A helical minibinder against a thioredoxin-like protein

The target was a thioredoxin-like protein, and the binder was a 90-residue miniprotein built from three helices.

Target sequence: MSYMLPHLHNGWQVDQAILSEEDRVLVIRFGHDWDPTCMKMDEVLYSVAEKVKNFAVIYLVDITAVPDFNKMYELYDPCTVMFFFRNKHIMIDLGTGNNNKINWTMEDKQEMIDIVETVYRGARKGRGLVVSPKDYSTKYRY

Starting binder sequence: MSEEEREELRRQIIEELKEIRELLKEIRKIQPGSEEEKLFQRHLKYLIEDLEDEDVSLEFVLNNLIIFRQIVKRYLAFLREQREEEEEEQ

Predicted complex (target, then binder):
């Protein structure tokens, strides 16, 4: 469902999206719409977008068309999901050893909702690192 | 964290703030009173408020300031490129 989610087409649009949301979590999926891993992730993100709209907004970014962030965020995986709040990158401890991003396919809609809500609640309290409600260490190691 | 490490982070934070303020000054010269400058000032305020929160680490504040400086720098570069294109068309 990648075509149903809004896209950011250059580094300036990404910067503006990060800055424009002063009260909601910005969820960015970096990758490609044609990548099978991204397709699975985007289906989940689309399915939850309405349910989380009061505290999050979701954008897609093509990492070839918008290479500006690739080195900084080490966007070398096929699919990467990152969280921002008030222009701050919010980390989440998933138990995987990589707190900066989700770089694997999360297929469960409720798990995604729980993660986004956890990020929102922690970021509003000024936290730069939150702890995932579910531990992914035994399934998804970085 | 040692007190020496904390002092180093504070020095880096101060330097980042100086850099950001200089970039915003340059943007103001090109676009005085713009909505974009007002947006940048609000976000800088959010980042500075984290310095007063004892639950927020200095490393987190520094990293977010570095990210913000890059955002402001990209915007300034965009503005300068746009002006160069206008001058070439004249």
């Amino acid at each position: 469902m990648s075509y149903m989610l809004p896209h950011l087409h250059n580094g300036w649009q990404v910067d503006q999206a990060i800055l424009s949301e002063e009260d909601r979590v910005l969820v960015i999926r970096f990758g490609h719409d044609w990548d099978p891993t991204c397709m699975k992730m985007d289906e989940v993100l689309y399915s939850v977008a309405e349910k989380v709209k009061n505290f999050a907004v979701i954008y897609l970014v093509d990492i070839t068309a918008v290479p500006d962030f690739n080195k900084m965020y080490e966007l070398y995986d096929p699919c990467t999901v990152m969280f921002f709040f008030r222009n701050k990158h919010i980390m989440i401890d998933l138990g995987t050893g990589n707190n900066n991003k989700i770089n694997w396919t999360m297929e469960d809609k409720q798990e995604m909702i729980d993660i986004v809500e956890t990020v929102y609640r922690g970021a509003r309290k000024g936290r730069g690192l939150v702890v995932s409600p579910k531990d992914y260490s035994t399934k998804y190691r970085y | 964290m040692s007190e020496e490490e904390r002092e180093e982070l504070r020095r880096q934070i101060i330097e980042e703030l100086k850099e950001i303020r200089e970039l915003l000054k340059e943007i103001r010269k090109i676009q005085p009173g713009s909505e974009e400058e007002k947006l940048f000032q609000r976000h800088l305020k959010y980042l500075i408020e984290d310095l007063e929160d004892e639950d927020v680490s200095l490393e987190f504040v520094l990293n977010n300031l570095i990210i913000f400086r890059q955002i402001v720098k990209r915007y300034l570069a965009f503005l300068r490129e746009q002006r160069e294109e206008e001058e070439e068309e004249q």

The site on the target combined a helical face, bearing W12, D15, Q16 and L19, with helical residues F69, M72 and Y73 and a series of polar and charged side chains that included E22, R86, N87, K88 and H89. The starting binder met this surface with its second and third helices. All structures here were models, and every effect on binding was a computed judgement of the modelled interface, not a measurement. Each mutant was made from the baseline, meaning the best design up to that point, and compared with it.

The first mutant, L24M, altered a leucine in the binder's first helix that had no steady contact with the target. Predicted affinity was essentially unchanged, and the baseline was kept. The methionine made no steady contact either, so a conservative exchange away from the interface probably had little to act on.

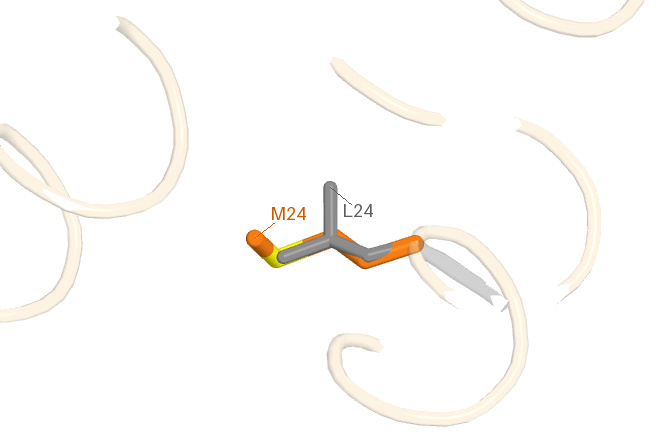
L24M, with no target residue near enough to draw; in the close-ups the old side chain is gray, the new one orange and target residues blue. Each close-up shows one of several predicted models, with close polar atoms joined by dashes; a bond that most other predictions lack is treated as absent in the text.

Y46K replaced a tyrosine in the second helix that hydrogen-bonded to target E22 and lay against both E22 and R86. The mutant underperformed in silico and was set aside. It could not be placed reliably on the target, so its contacts were unknown. Lysine might in principle have paired with E22, but it would also have brought a positive charge near R86, which may have been the larger effect.

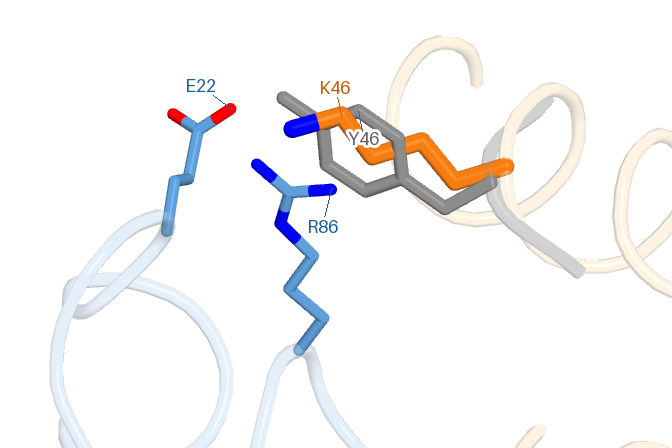
Y46K, overlaid on the baseline's pose, with target E22 and R86.

F40Q changed a second-helix phenylalanine that rested on target L19. The substitution was predicted to impair binding and was not kept. No dependable bound arrangement emerged. A polar amide is a poor substitute for an aromatic ring beside a leucine, and the likely cost was a loss of hydrophobic cover over L19.

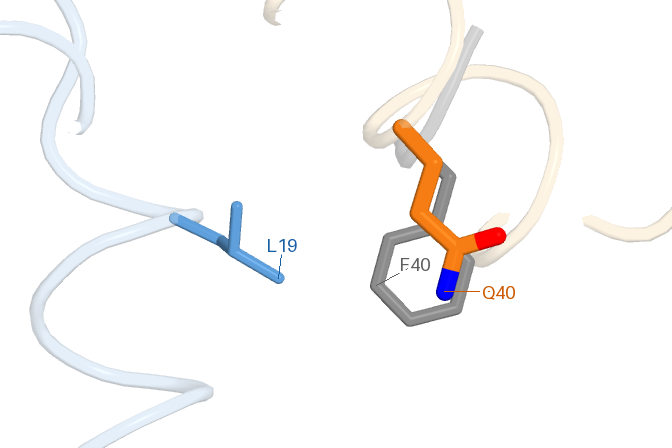
F40Q beside target L19.

L39M+Y46F+N64I altered three interface residues at once. Binder L39 touched target L19, Y46 engaged target E22 and R86, and N64, in the third helix, lay against target K88 while hydrogen-bonding to the backbone of H89. Predicted affinity was lower, and the baseline stood. The mutant's position on the target was uncertain. Neither phenylalanine nor isoleucine could have made the side-chain hydrogen bonds of the residues they replaced, but the loss could not be assigned to any one substitution.

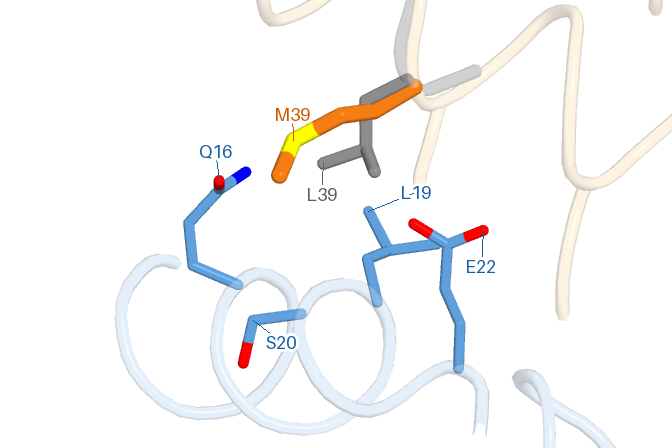
L39M from the triple mutant, overlaid on the baseline's pose, with target Q16, L19, S20 and E22.

H43N replaced a second-helix histidine that hydrogen-bonded to target N87 and the backbone of target L19, and also pressed against L19, R86 and N87. This mutant outperformed the baseline in silico and took its place. The asparagine kept the hydrogen bonds and the packing with L19 and N87, but no longer touched R86. Elsewhere, binder E36 and F40 came into contact with target W12. A smaller side chain able to do the same polar work may have let the helix settle more favorably on the target.

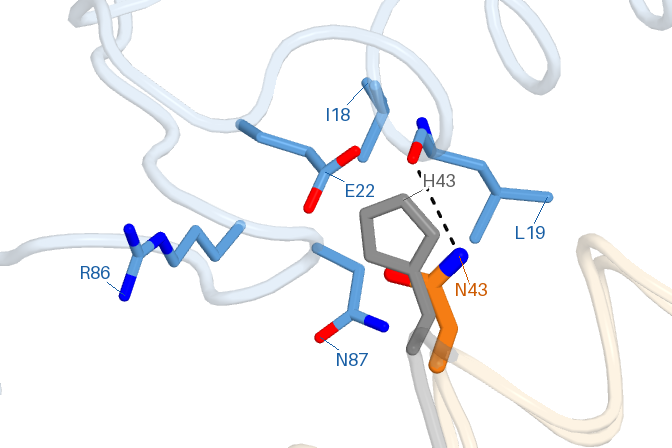
H43N among target I18, L19, E22, R86 and N87.

One helical turn along, binder L47 lay against target N87 and K88, and the next mutant was L47K. Its predicted affinity was far lower, and it was discarded. The modelling gave no trustworthy pose. Leucine can pack along the aliphatic stem of a lysine, whereas the substitution probably weakened that nonpolar contact and set a like charge beside K88.

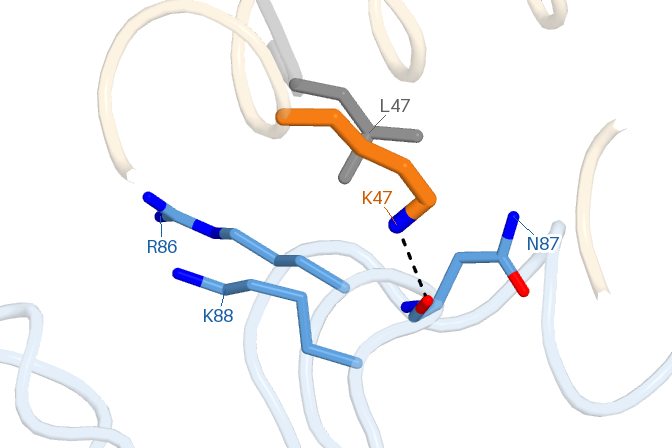
L47K with target R86, N87 and K88.

In Y46S+F60K+R74E, the residues replaced were Y46, hydrogen-bonded to target E22; F60, which lay on target K88 and G128; and R74, which formed a salt bridge with target D15 and touched F69. The combination was predicted to impair binding severely and was dropped. Its binding mode was left unresolved. F60K would have put a positive charge near K88, and R74E a negative one near D15. Either repulsion was plausible, although the three substitutions were not tested separately.

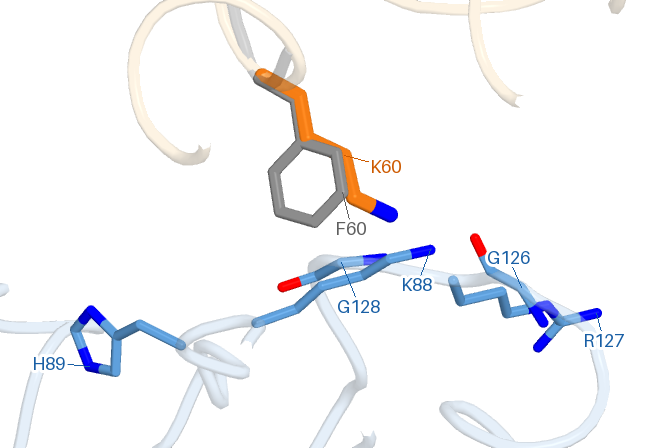
F60K from the triple mutant, overlaid on the baseline's pose, with target K88, H89, G126, R127 and G128.

N63H changed a third-helix asparagine that had no steady partner on the target. Predicted affinity was higher, and the substitution joined H43N in the baseline. The histidine hydrogen-bonded to target H89 and packed against H89 and M91. Further along the helix, binder I67 gained contact with target Y73, and Q70 with target M72. The larger ring, which offers both a flat face and hydrogen-bonding nitrogens, appeared to span a gap that asparagine had left open.

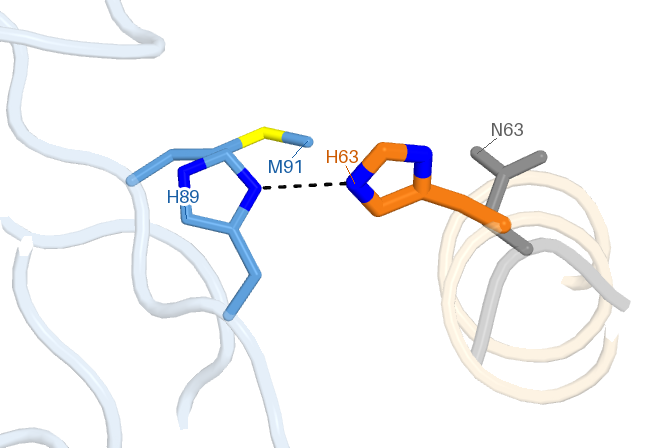
N63H with target H89 and M91.

I71A shortened a third-helix side chain that sat against target D15 and L19. It was predicted to improve binding and was carried forward. The alanine still touched D15 but did not reach L19. Binder R74 gained contact with target G11, while binder R42 lost a hydrogen bond to the backbone of target L19. The branched isoleucine may have crowded the charged D15, so that a methyl group allowed a better approach of the helices. On that reading, fit mattered more here than hydrophobic bulk.

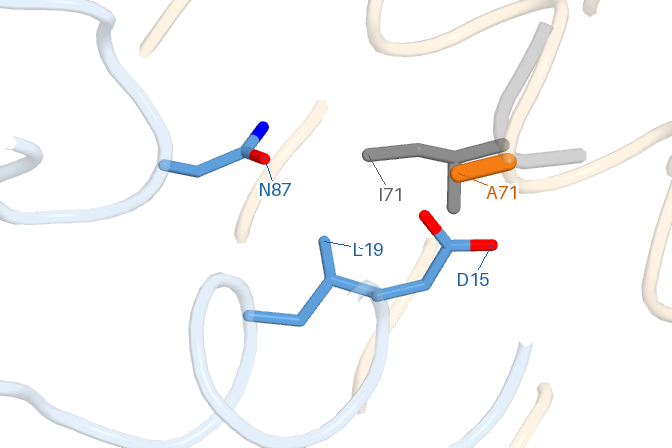
I71A with target D15, L19 and N87.

L24M was then tested on this baseline, in which the leucine still had no steady target contact. The mutant performed about equally in silico and was not adopted. The methionine again stayed clear of the target. The hydrogen bond from binder R42 to the backbone of target L19 reappeared without evident benefit, suggesting that it was a marginal interaction.

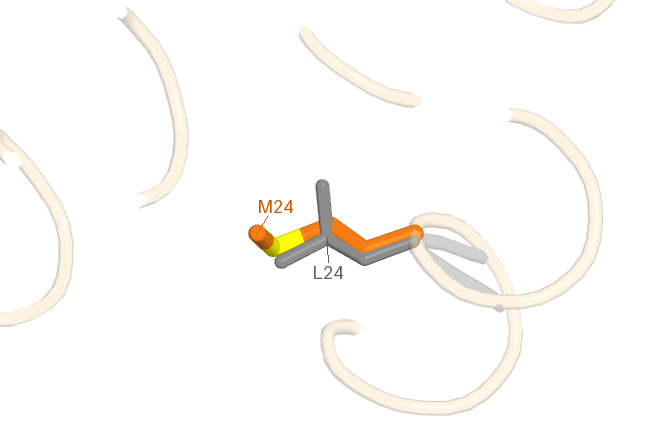
L24M, with no target residue close enough to be shown.

L47D put an acidic residue in place of the binder leucine that lay along target K88. Predicted affinity fell, so the leucine was retained. The aspartate only grazed target N87 and K88, although the R42 hydrogen bond to the target backbone returned. An opposite charge beside a lysine did not guarantee a salt bridge. Taken with L47K, the result suggested that this position depended on nonpolar packing, which neither charged residue supplied as well.

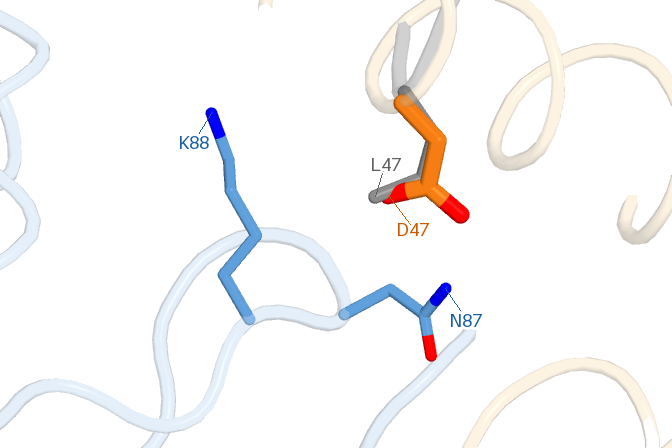
L47D with target N87 and K88.

E84A removed a charge near the end of the binder's third helix, where the glutamate had no lasting contact with the target. It was predicted to leave binding about the same, and the baseline did not change. The alanine was likewise out of contact, which probably explained the indifference. Once more the R42 hydrogen bond to the backbone of target L19 formed with no clear gain.

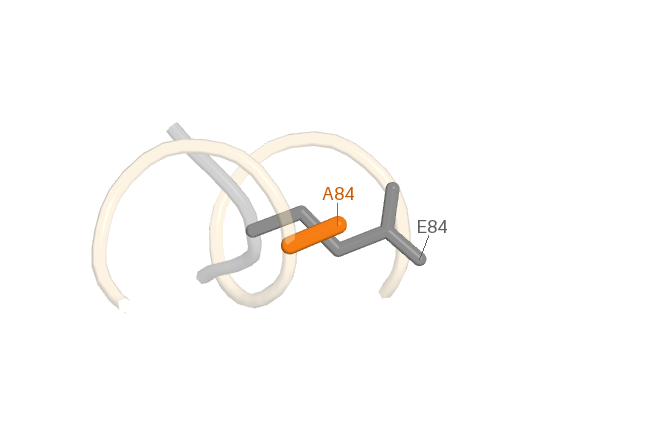
E84A, with no target residue within drawing distance.

E36L replaced a second-helix glutamate that rested against target W12. The mutant underperformed in silico and was not pursued. Leucine also rested against W12, so the contacts did not explain the difference. Tryptophan has a hydrogen-bond donor as well as a hydrophobic face, and this edge of the site may have suited a polar partner.

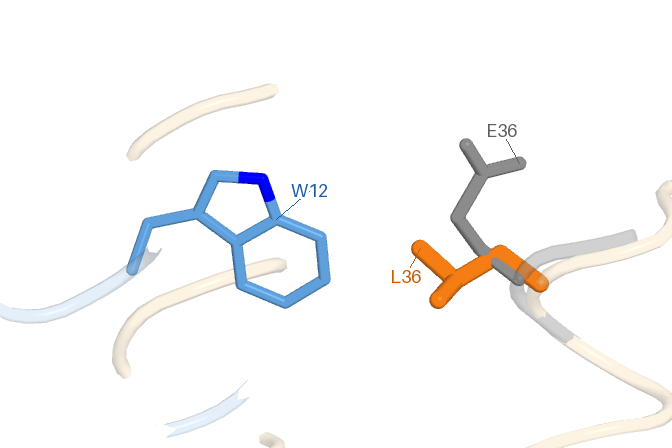
E36L beside target W12.

I67V trimmed a single carbon from a third-helix residue that packed against target M72 and Y73. Predicted affinity was much lower, and isoleucine stayed. Valine touched the same target residues, so the pattern of contacts did not account for so large a drop. One possibility was that the shorter side chain filled this hydrophobic patch less snugly.

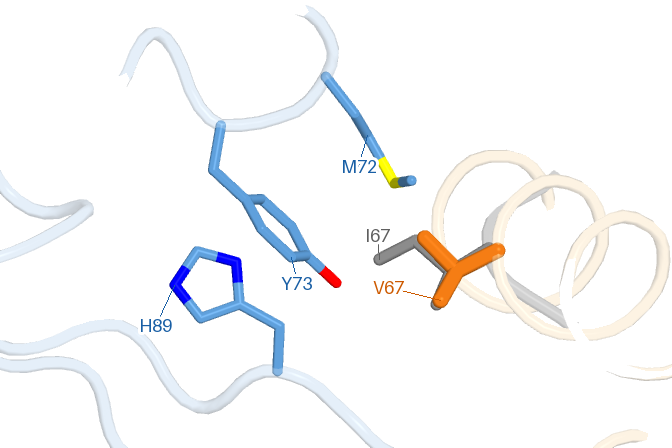
I67V with target M72, Y73 and H89.

D50N neutralized a second-helix aspartate that formed a salt bridge with target K88. This substitution was predicted to impair binding and was rejected. The asparagine merely brushed K88. Because the two side chains are nearly the same size and shape, the lost charge was the most likely cause.

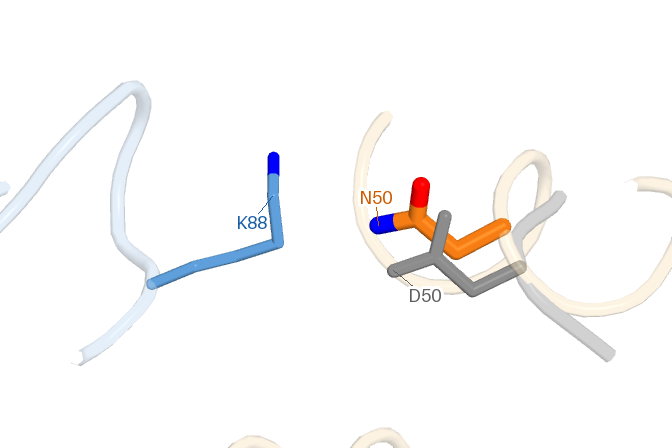
D50N beside target K88.

Y46I+D53N+Y75T combined substitutions in three parts of the binder. Y46 hydrogen-bonded to and lay against target E22, D53 sat in a loop without a steady target contact, and Y75 in the third helix touched target W12. The mutant outperformed the baseline in silico and replaced it. I46 only skimmed target R86 and K88, and T75 scarcely met W12, but N53 hydrogen-bonded to the backbone of target G126. Binder E36 now hydrogen-bonded to target W12 and Q16, while F40 lost its contact with W12. The new hydrogen bonds may have outweighed the lost aromatic packing, but no single substitution could be credited. The result did show that neither tyrosine was indispensable in this setting, so the earlier losses involving position 46 could not simply be read as a need for the E22 hydrogen bond.

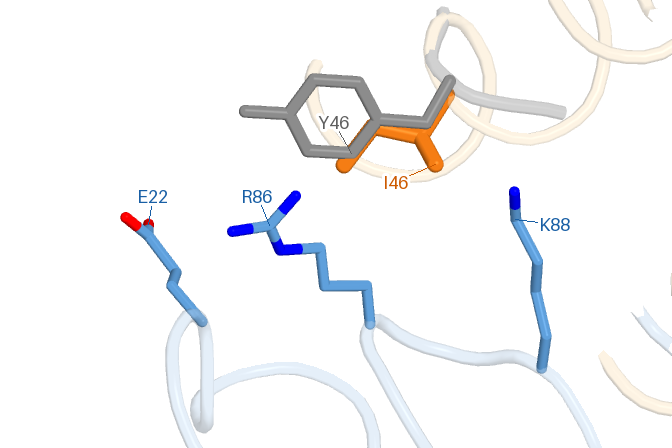
Y46I from the triple mutant, with target E22, R86 and K88.

That mutant was the best design overall. It carried H43N+Y46I+D53N+N63H+I71A+Y75T, its interface was modelled with confidence, and its predicted affinity was far higher than that of the starting binder.

Final binder sequence: MSEEEREELRRQIIEELKEIRELLKEIRKIQPGSEEEKLFQRNLKILIEDLENEDVSLEFVLHNLIIFRQAVKRTLAFLREQREEEEEEQ

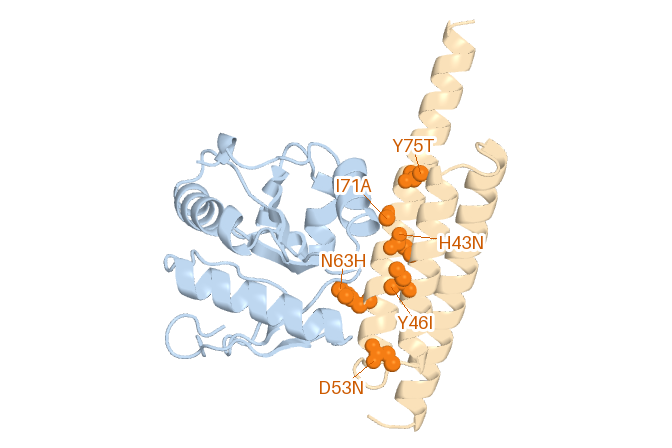
The whole final complex, with the target pale blue, the binder pale orange and the side chains that differ from the start as orange spheres.

The predictions favored a binder that gave target L19 a hydrophobic surround, supplied by L39, F40 and F68, with a compact asparagine at binder position 43 to hydrogen-bond to its backbone. Target K88 was best served by nonpolar packing from binder L47 and F60 together with the negative charge of D50. Target H89 suited hydrogen-bonding partners, as in binder H63 and N64, and the target M72 and Y73 patch called for isoleucine over valine at binder position 67. Alanine was preferred to isoleucine at binder position 71, facing target D15, and glutamate to leucine at 36, facing target W12. Binder R42 and R74 paired with target E22 and D15, and N53 reached the backbone of target G126, though none of these was tested alone.

The changes to avoid, by the same predictions, were a charge of either sign at binder position 47, lysine at 46, a polar replacement for F40, loss of the charge at 50 and shortening of I67. Like charges facing target K88 or D15 were also suspect, while the substitutions tried away from the interface, at binder positions 24 and 84, made no appreciable difference.